Side-chain replacements in a nanobody and their predicted effects

The target was a large polyvalent protein-associated domain-containing protein: MSKEANEVVLCVSNAYQKKFYLNENFNGLPQSIRDELKIMCVIYTEDIGGVLELVYDEAGNLELRTSCKEGDFCYDEIGSVLKIKQLRNEKRELLEALEMYYKVLYLGEGLEALDEEEKDE

The starting nanobody, numbered sequentially along its chain: QVQLQESGGGLVQAGGSLRLSCAASGFSMIDDAMGWYRQAPGKEREFVAWIDYDGDTNYADSVKGRFTISRDNAKNTVYLQMNSLKPEDTAVYYCARLSFRGPILYAYWGQGTQVTVSS

Modelled complex:
Amino acid sequence: MSKEANEVVLCVSNAYQKKFYLNENFNGLPQSIRDELKIMCVIYTEDIGGVLELVYDEAGNLELRTSCKEGDFCYDEIGSVLKIKQLRNEKRELLEALEMYYKVLYLGEGLEALDEEEKDE
Amino acid sequence: QVQLQESGGGLVQAGGSLRLSCAASGFSMIDDAMGWYRQAPGKEREFVAWIDYDGDTNYADSVKGRFTISRDNAKNTVYLQMNSLKPEDTAVYYCARLSFRGPILYAYWGQGTQVTVSS
Repeated sequence: MSKEANEVVLCVSNAYQKKFYLNENFNGLPQSIRDELKIMCVIYTEDIGGVLELVYDEAGNLELRTSCKEGDFCYDEIGSVLKIKQLRNEKRELLEALEMYYKVLYLGEGLEALDEEEKDE
Repeated sequence: QVQLQESGGGLVQAGGSLRLSCAASGFSMIDDAMGWYRQAPGKEREFVAWIDYDGDTNYADSVKGRFTISRDNAKNTVYLQMNSLKPEDTAVYYCARLSFRGPILYAYWGQGTQVTVSS
């Protein structure tokens, strides 16, 4: 991977602007998945405030990054950490699927998980 | 039940062209990403191309400008047009399907079709 293999933003929810942004490169995700992602992120920023950013790192792992604007004295930094832990647990399958989707389709990794799906049925 | 069947492989001279087809049965691929991978003898399986349901494509660097992936949802079929073939393109080519069922991503493979490019 070249030095240009940068982090890729998946989406952003911003409570200050009351906006959700999905990176247009991911419009290939099914509508139901895009909706679930938006709902998850918007509910977080409605509850906690600030900005939630979902970012793929160079290895394709999906990180949930939080921040607040300068001067937001009401922002609950401890509550942010606890809620992110809760989201990672409650939405584990969605987040893992989004990681696999990116690693396979964007990074060109293999599909060894095929055999696991067949065993589950 | 769910099947992906590749066809169109064969022997071709370097510089030639082939068109692979992958017919899907047991499901509709309209909401799926479809792709092609290949595996040469003694090597790991590698990504070739994919096309998502809204038509966006991505290609491995080694095939950009030479290979084109396309889909025909009415025929439930995905294609790989391979031009300017080189001996290093020799491999078994596999059709692949990625499908979400709720928040879970599932993957399926085809049986593979051999492509051999002679020098």

All structures and changes in binding described here were computed, and none was checked by experiment.

The first variant combined W50M in the nanobody's CDR2 with L98A in CDR3. The starting design could not be placed reliably on the target, so the old contacts were unknown. The interface was predicted to become weaker. The variant's placement was also uncertain, leaving the loss unexplained, and the start remained the parent.

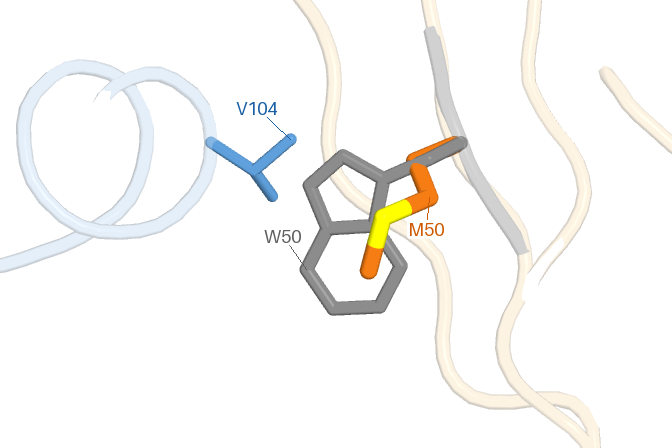
W50M near target V104, with the old binder laid onto the new pose and the old side chain gray, the new one orange and target residues blue. Here and below, any dashes link polar atoms that lie close in one sampled model; the text goes by what most predictions agree on, which may be fewer bonds.

P103D replaced a CDR3 proline whose contacts were likewise unknown. Predicted affinity improved, and this variant became the parent. The nanobody now had a defined position, with D103 against target E93 and L94. Since the aspartate lay near the like charge of target E36, the gain may have come from removing proline's backbone constraint.

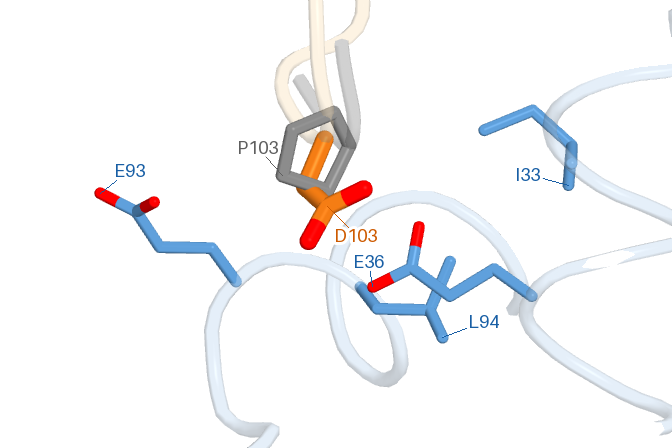
P103D with target I33, E36, E93 and L94.

A33M in CDR1 was paired with Y53K in CDR2. A33 had touched target L105, while Y53 lay along the target's G28–P30 loop and hydrogen-bonded to R34 and the backbone of N27 and L29. Interaction was predicted to be disfavoured. No dependable structure emerged, and neither replacement could be blamed alone.

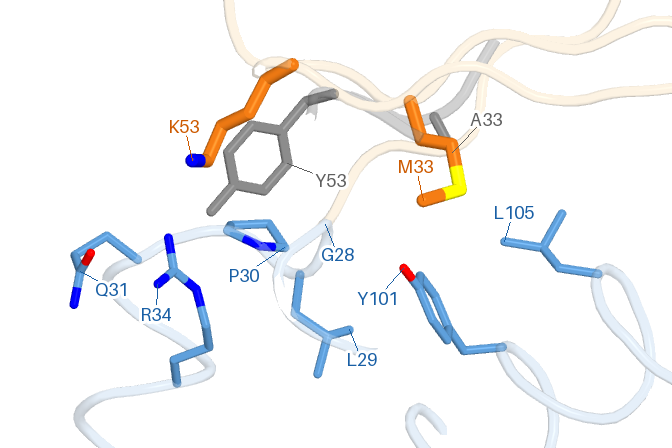
Y53K and A33M with target G28–Q31, R34, Y101 and L105.

W50I removed a tryptophan that rested on target V104, L105 and L111. The modelled interface became far weaker. The variant could not be placed with confidence, but isoleucine was probably too small to cover this hydrophobic patch.

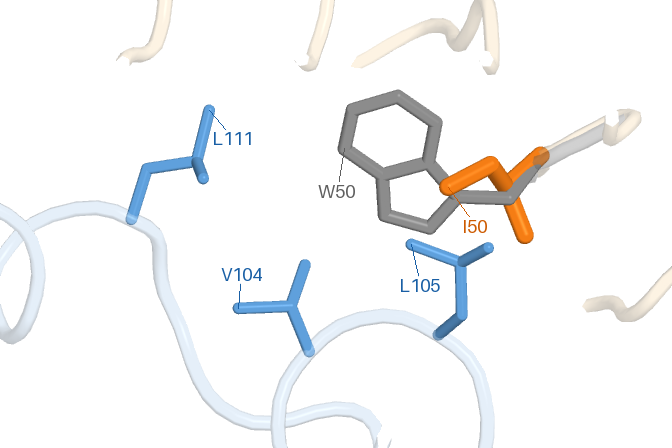
W50I laid onto the parent's pose, with target V104, L105 and L111.

D31L in CDR1 and G102I in CDR3 changed residues that only grazed target P30 and I33, respectively. Predicted affinity was greatly reduced. The new contacts were uncertain, and either the lost charge or the added bulk could have been responsible.

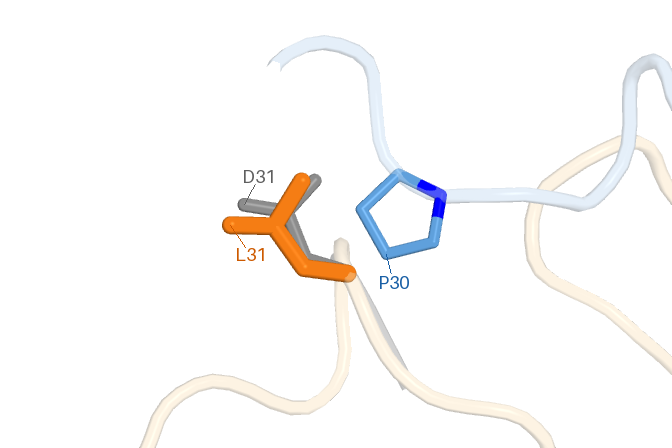
D31L laid onto the parent's pose, beside target P30.

I104R and L105F altered neighbours in CDR3. The isoleucine had touched target E93, and the leucine sat among target A97, M100, Y101 and L114. Interaction was predicted to be strongly disfavoured. No reliable placement was found. The ring might have crowded the leucine's site, although this variant did not separate the two replacements.

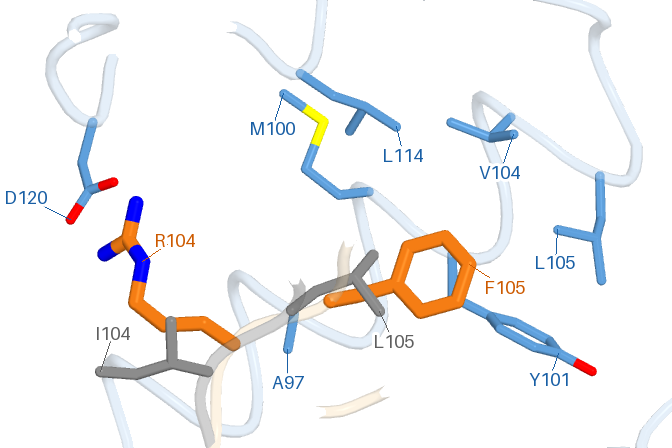
L105F and I104R with target residues including A97, M100, Y101 and L114.

L98I reshaped a CDR3 side chain lying against target V104 and L105. The computed interface became weaker. Its geometry was uncertain, but branching closer to the backbone may have spoiled the fit.

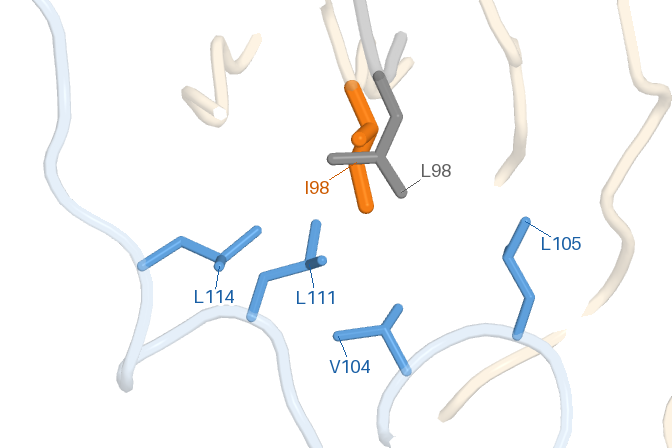
L98I with target V104, L105, L111 and L114.

W50V put valine where tryptophan had covered target V104, L105 and L111. Predicted affinity fell sharply. As with isoleucine, the nanobody had no settled position, suggesting that hydrophobic character could not substitute for the broad ring.

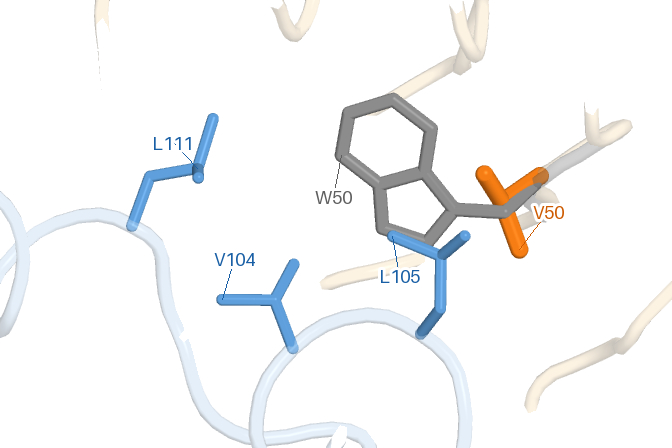
W50V laid onto the parent's pose, with target V104, L105 and L111.

The next variant joined D56K in CDR2 to I104R. D56 had brushed target E24 and N25, and I104 had touched target E93. Interaction was predicted to be strongly favoured, and both replacements entered the parent. K56 lay against target N25, and R104 formed a salt bridge with target E93. Added positive charge probably suited this acidic target, though neither replacement was tested alone. The result also pointed to L105F as the likely problem in the earlier pair.

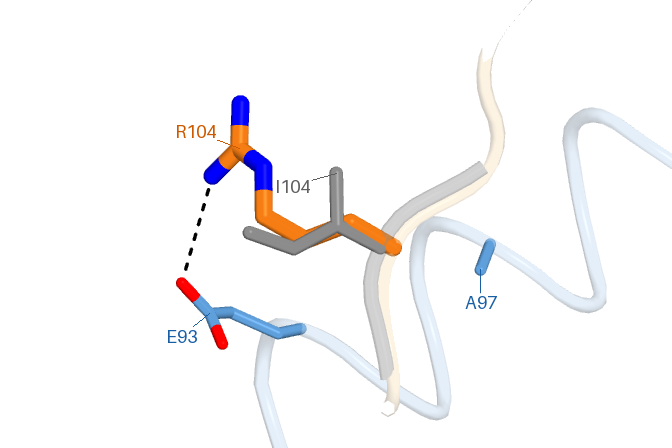
I104R with target E93 and A97.

G102I was then made alone, at the glycine that skimmed target I33. The interface was predicted to become far weaker. No trustworthy structure resulted. The loop may have needed glycine's backbone freedom, or lacked room for a branched side chain.

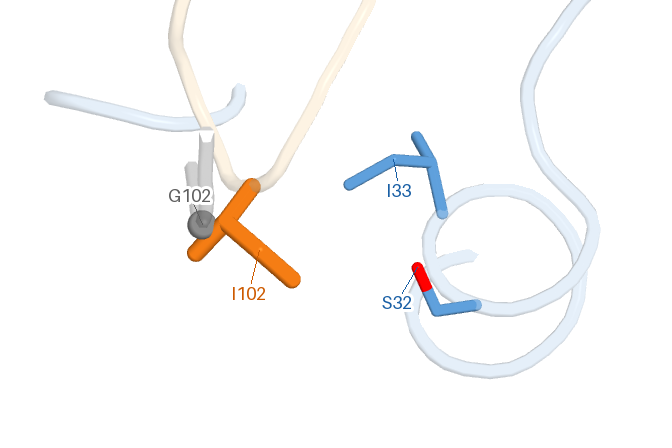
G102I beside target S32 and I33.

W50Y and F100E changed two aromatic residues. W50 had covered target V104, L105 and L111, while F100 in CDR3 nestled among target L29, P30, I33, A97 and Y101. Computed affinity was greatly reduced. The binding position became uncertain. Burying a carboxylate in that hydrophobic site would probably be costly, although the smaller ring at position 50 may have contributed.

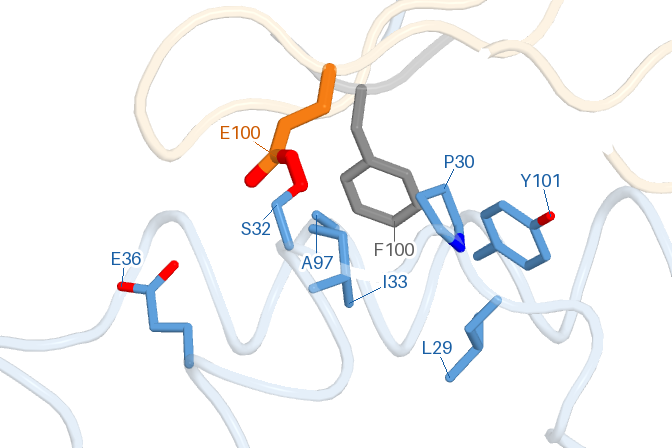
F100E with target residues including L29, P30, I33, A97 and Y101.

L105Y replaced the nanobody leucine seated among target A97, M100, Y101 and L114. In the model, interaction was strongly disfavoured. The tyrosine lost target L114 and the nanobody shifted. Its Y37 lost a hydrogen bond to the target's E109 backbone and contact with L111, and its W50 left target V104. Together with the L105F variant, this suggested that an aromatic ring was too bulky here.

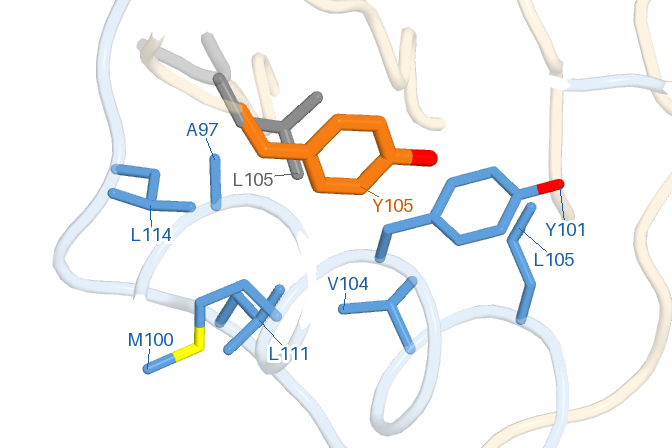
Nanobody L105Y with target residues including A97, M100, Y101 and L114.

Y53A trimmed a tyrosine that, in this parent, leaned on target G28, L29 and P30 without its earlier hydrogen bonds. The predicted interface became stronger, and the replacement was kept. A53 touched only target G28, while nanobody D54 gained contact with target N27. The smaller residue may have let CDR2 settle more comfortably against the target loop.

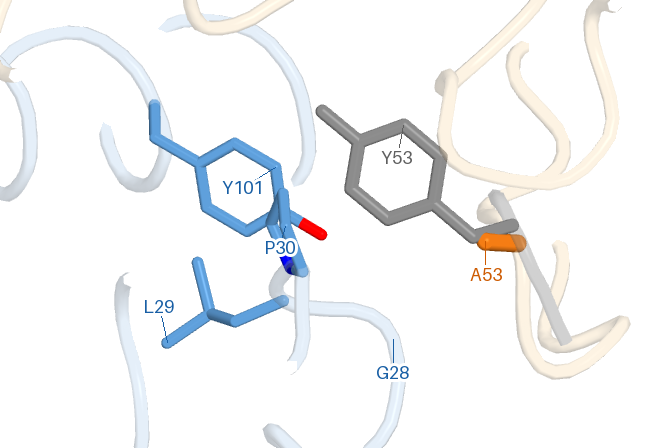
Y53A with target G28, L29, P30 and Y101.

D54E lengthened the CDR2 aspartate that now met target N27. Predicted affinity was essentially unchanged, so the parent stayed. The glutamate reached target G28 as well, apparently to little benefit.

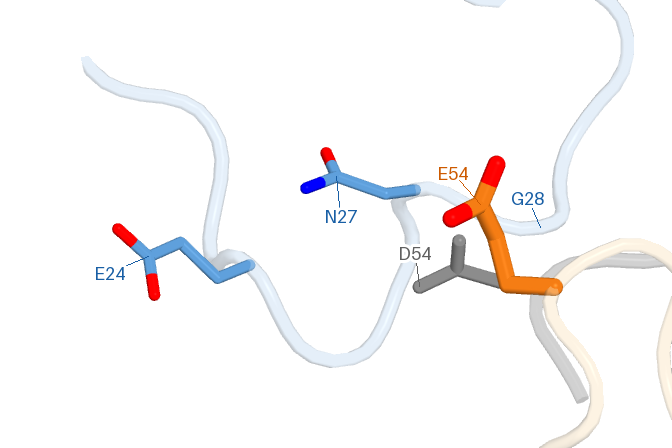
D54E with target E24, N27 and G28.

D103S and A107G were combined in CDR3. D103 had touched target E93 and L94, close to E36. A107 had rested on target L111 and L114 and shared a backbone hydrogen bond with D115. Interaction was predicted to be about the same, and neither replacement was kept. S103 hydrogen-bonded to target E36, but G107 made only faint contacts, and nanobody Y37 traded packing against target L111 for E109. Relief of charge repulsion may have offset the losses around position 107.

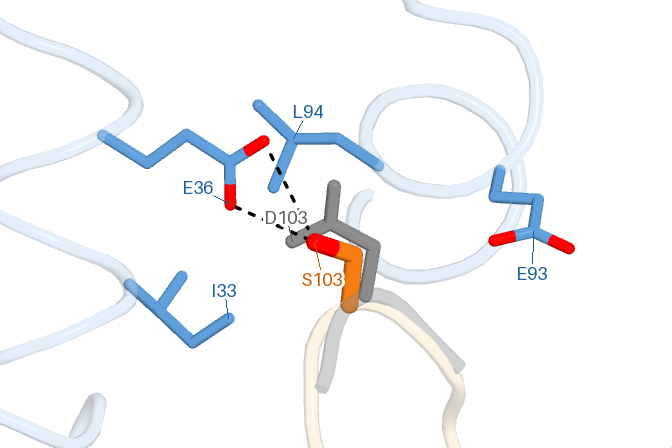
D103S with target I33, E36, E93 and L94.

A33W and F100Y enlarged the alanine beside target L105 and the phenylalanine among target L29, P30, I33, A97 and Y101. The modelled interface became far weaker. W33 reached target Y101 and hydrogen-bonded to the backbone of target G28. Y100 bonded to target E36 but left L29, P30 and Y101, and nanobody A53, L98 and D103 also lost contacts. The new hydrogen bonds apparently did not repay the disturbed packing, which either replacement could have caused.

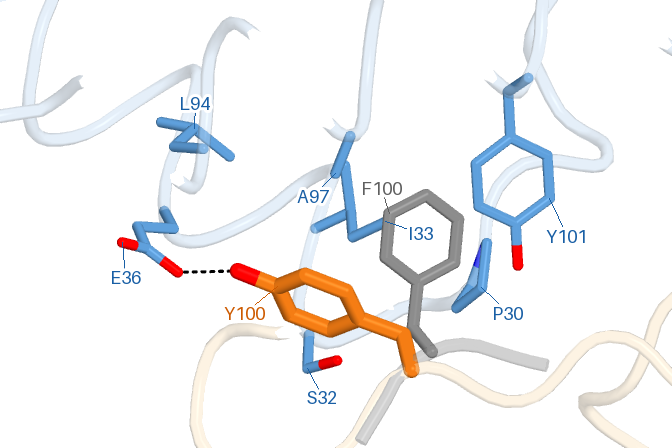
F100Y with target residues including P30, I33, E36, A97 and Y101.

D54A removed the carboxylate beside target N27. Computed affinity was essentially unchanged, and the parent was retained. Alanine still touched that asparagine, so, given the glutamate result, neither length nor charge seemed important here.

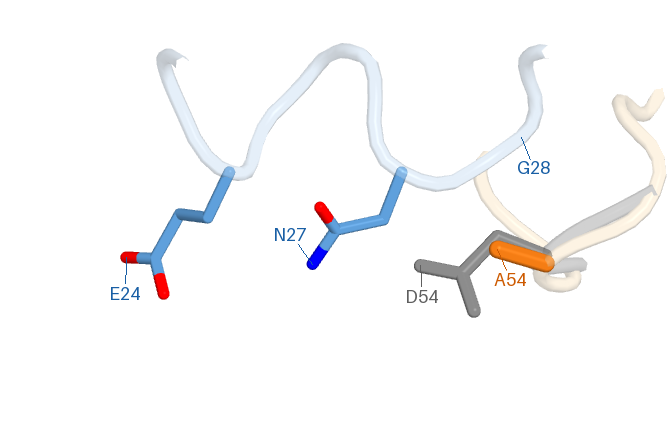
D54A with target E24, N27 and G28.

K56L exchanged the lysine resting against target N25 for leucine. Interaction was predicted to be largely unaffected, and lysine stayed. Leucine made the same contact, suggesting that the earlier gain owed more to R104, or to removing D56, than to a positive charge at position 56.

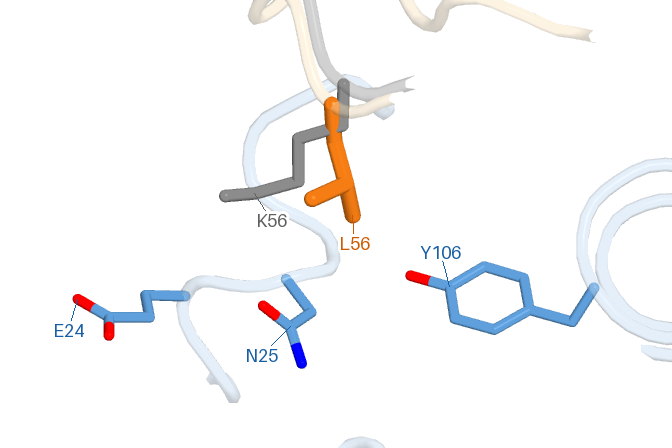
K56L with target E24, N25 and Y106.

The best design overall carried Y53A, D56K, P103D and I104R, and was predicted to bind far better than the start: QVQLQESGGGLVQAGGSLRLSCAASGFSMIDDAMGWYRQAPGKEREFVAWIDADGKTNYADSVKGRFTISRDNAKNTVYLQMNSLKPEDTAVYYCARLSFRGDRLYAYWGQGTQVTVSS

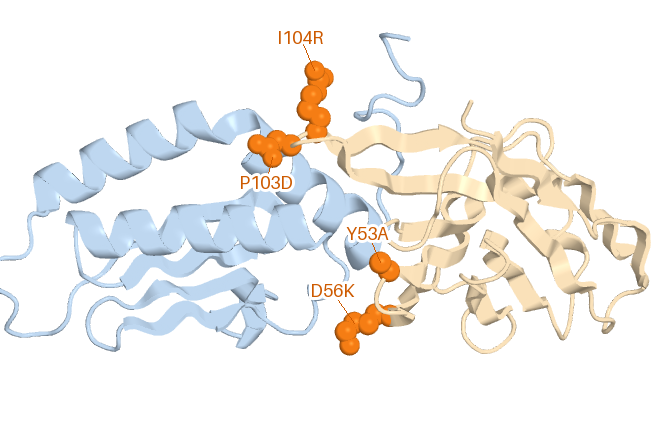
The whole final complex, with the target pale blue, the nanobody pale orange and the side chains that differ from the start as orange spheres.

The predictions favoured a binder that fitted closely over the target's hydrophobic surface. They favoured tryptophan at binder position 50 and leucine at 98 over target V104 and L105, phenylalanine at 100 among target L29, P30, I33, A97 and Y101, and leucine at 105 beside target M100 and L114. Position 100 was changed only in pairs, so its preference was less certain. Binder Y37, N58 and A107 added hydrogen bonds to the target backbone.

Around this core, the predictions favoured arginine facing the target's acidic residues. In the final model, binder R101 paired with target E118, while R104 still touched target E93 but made its salt bridge with D115. They also favoured alanine at 53, glycine at 102 and a small polar residue in place of proline at 103, whereas 54 and 56 tolerated different side chains. The changes to avoid were smaller aliphatic residues at 50, isoleucine at 98 or 102, aromatic rings at 105 and, more tentatively, bulk at 33 or polar groups at 100.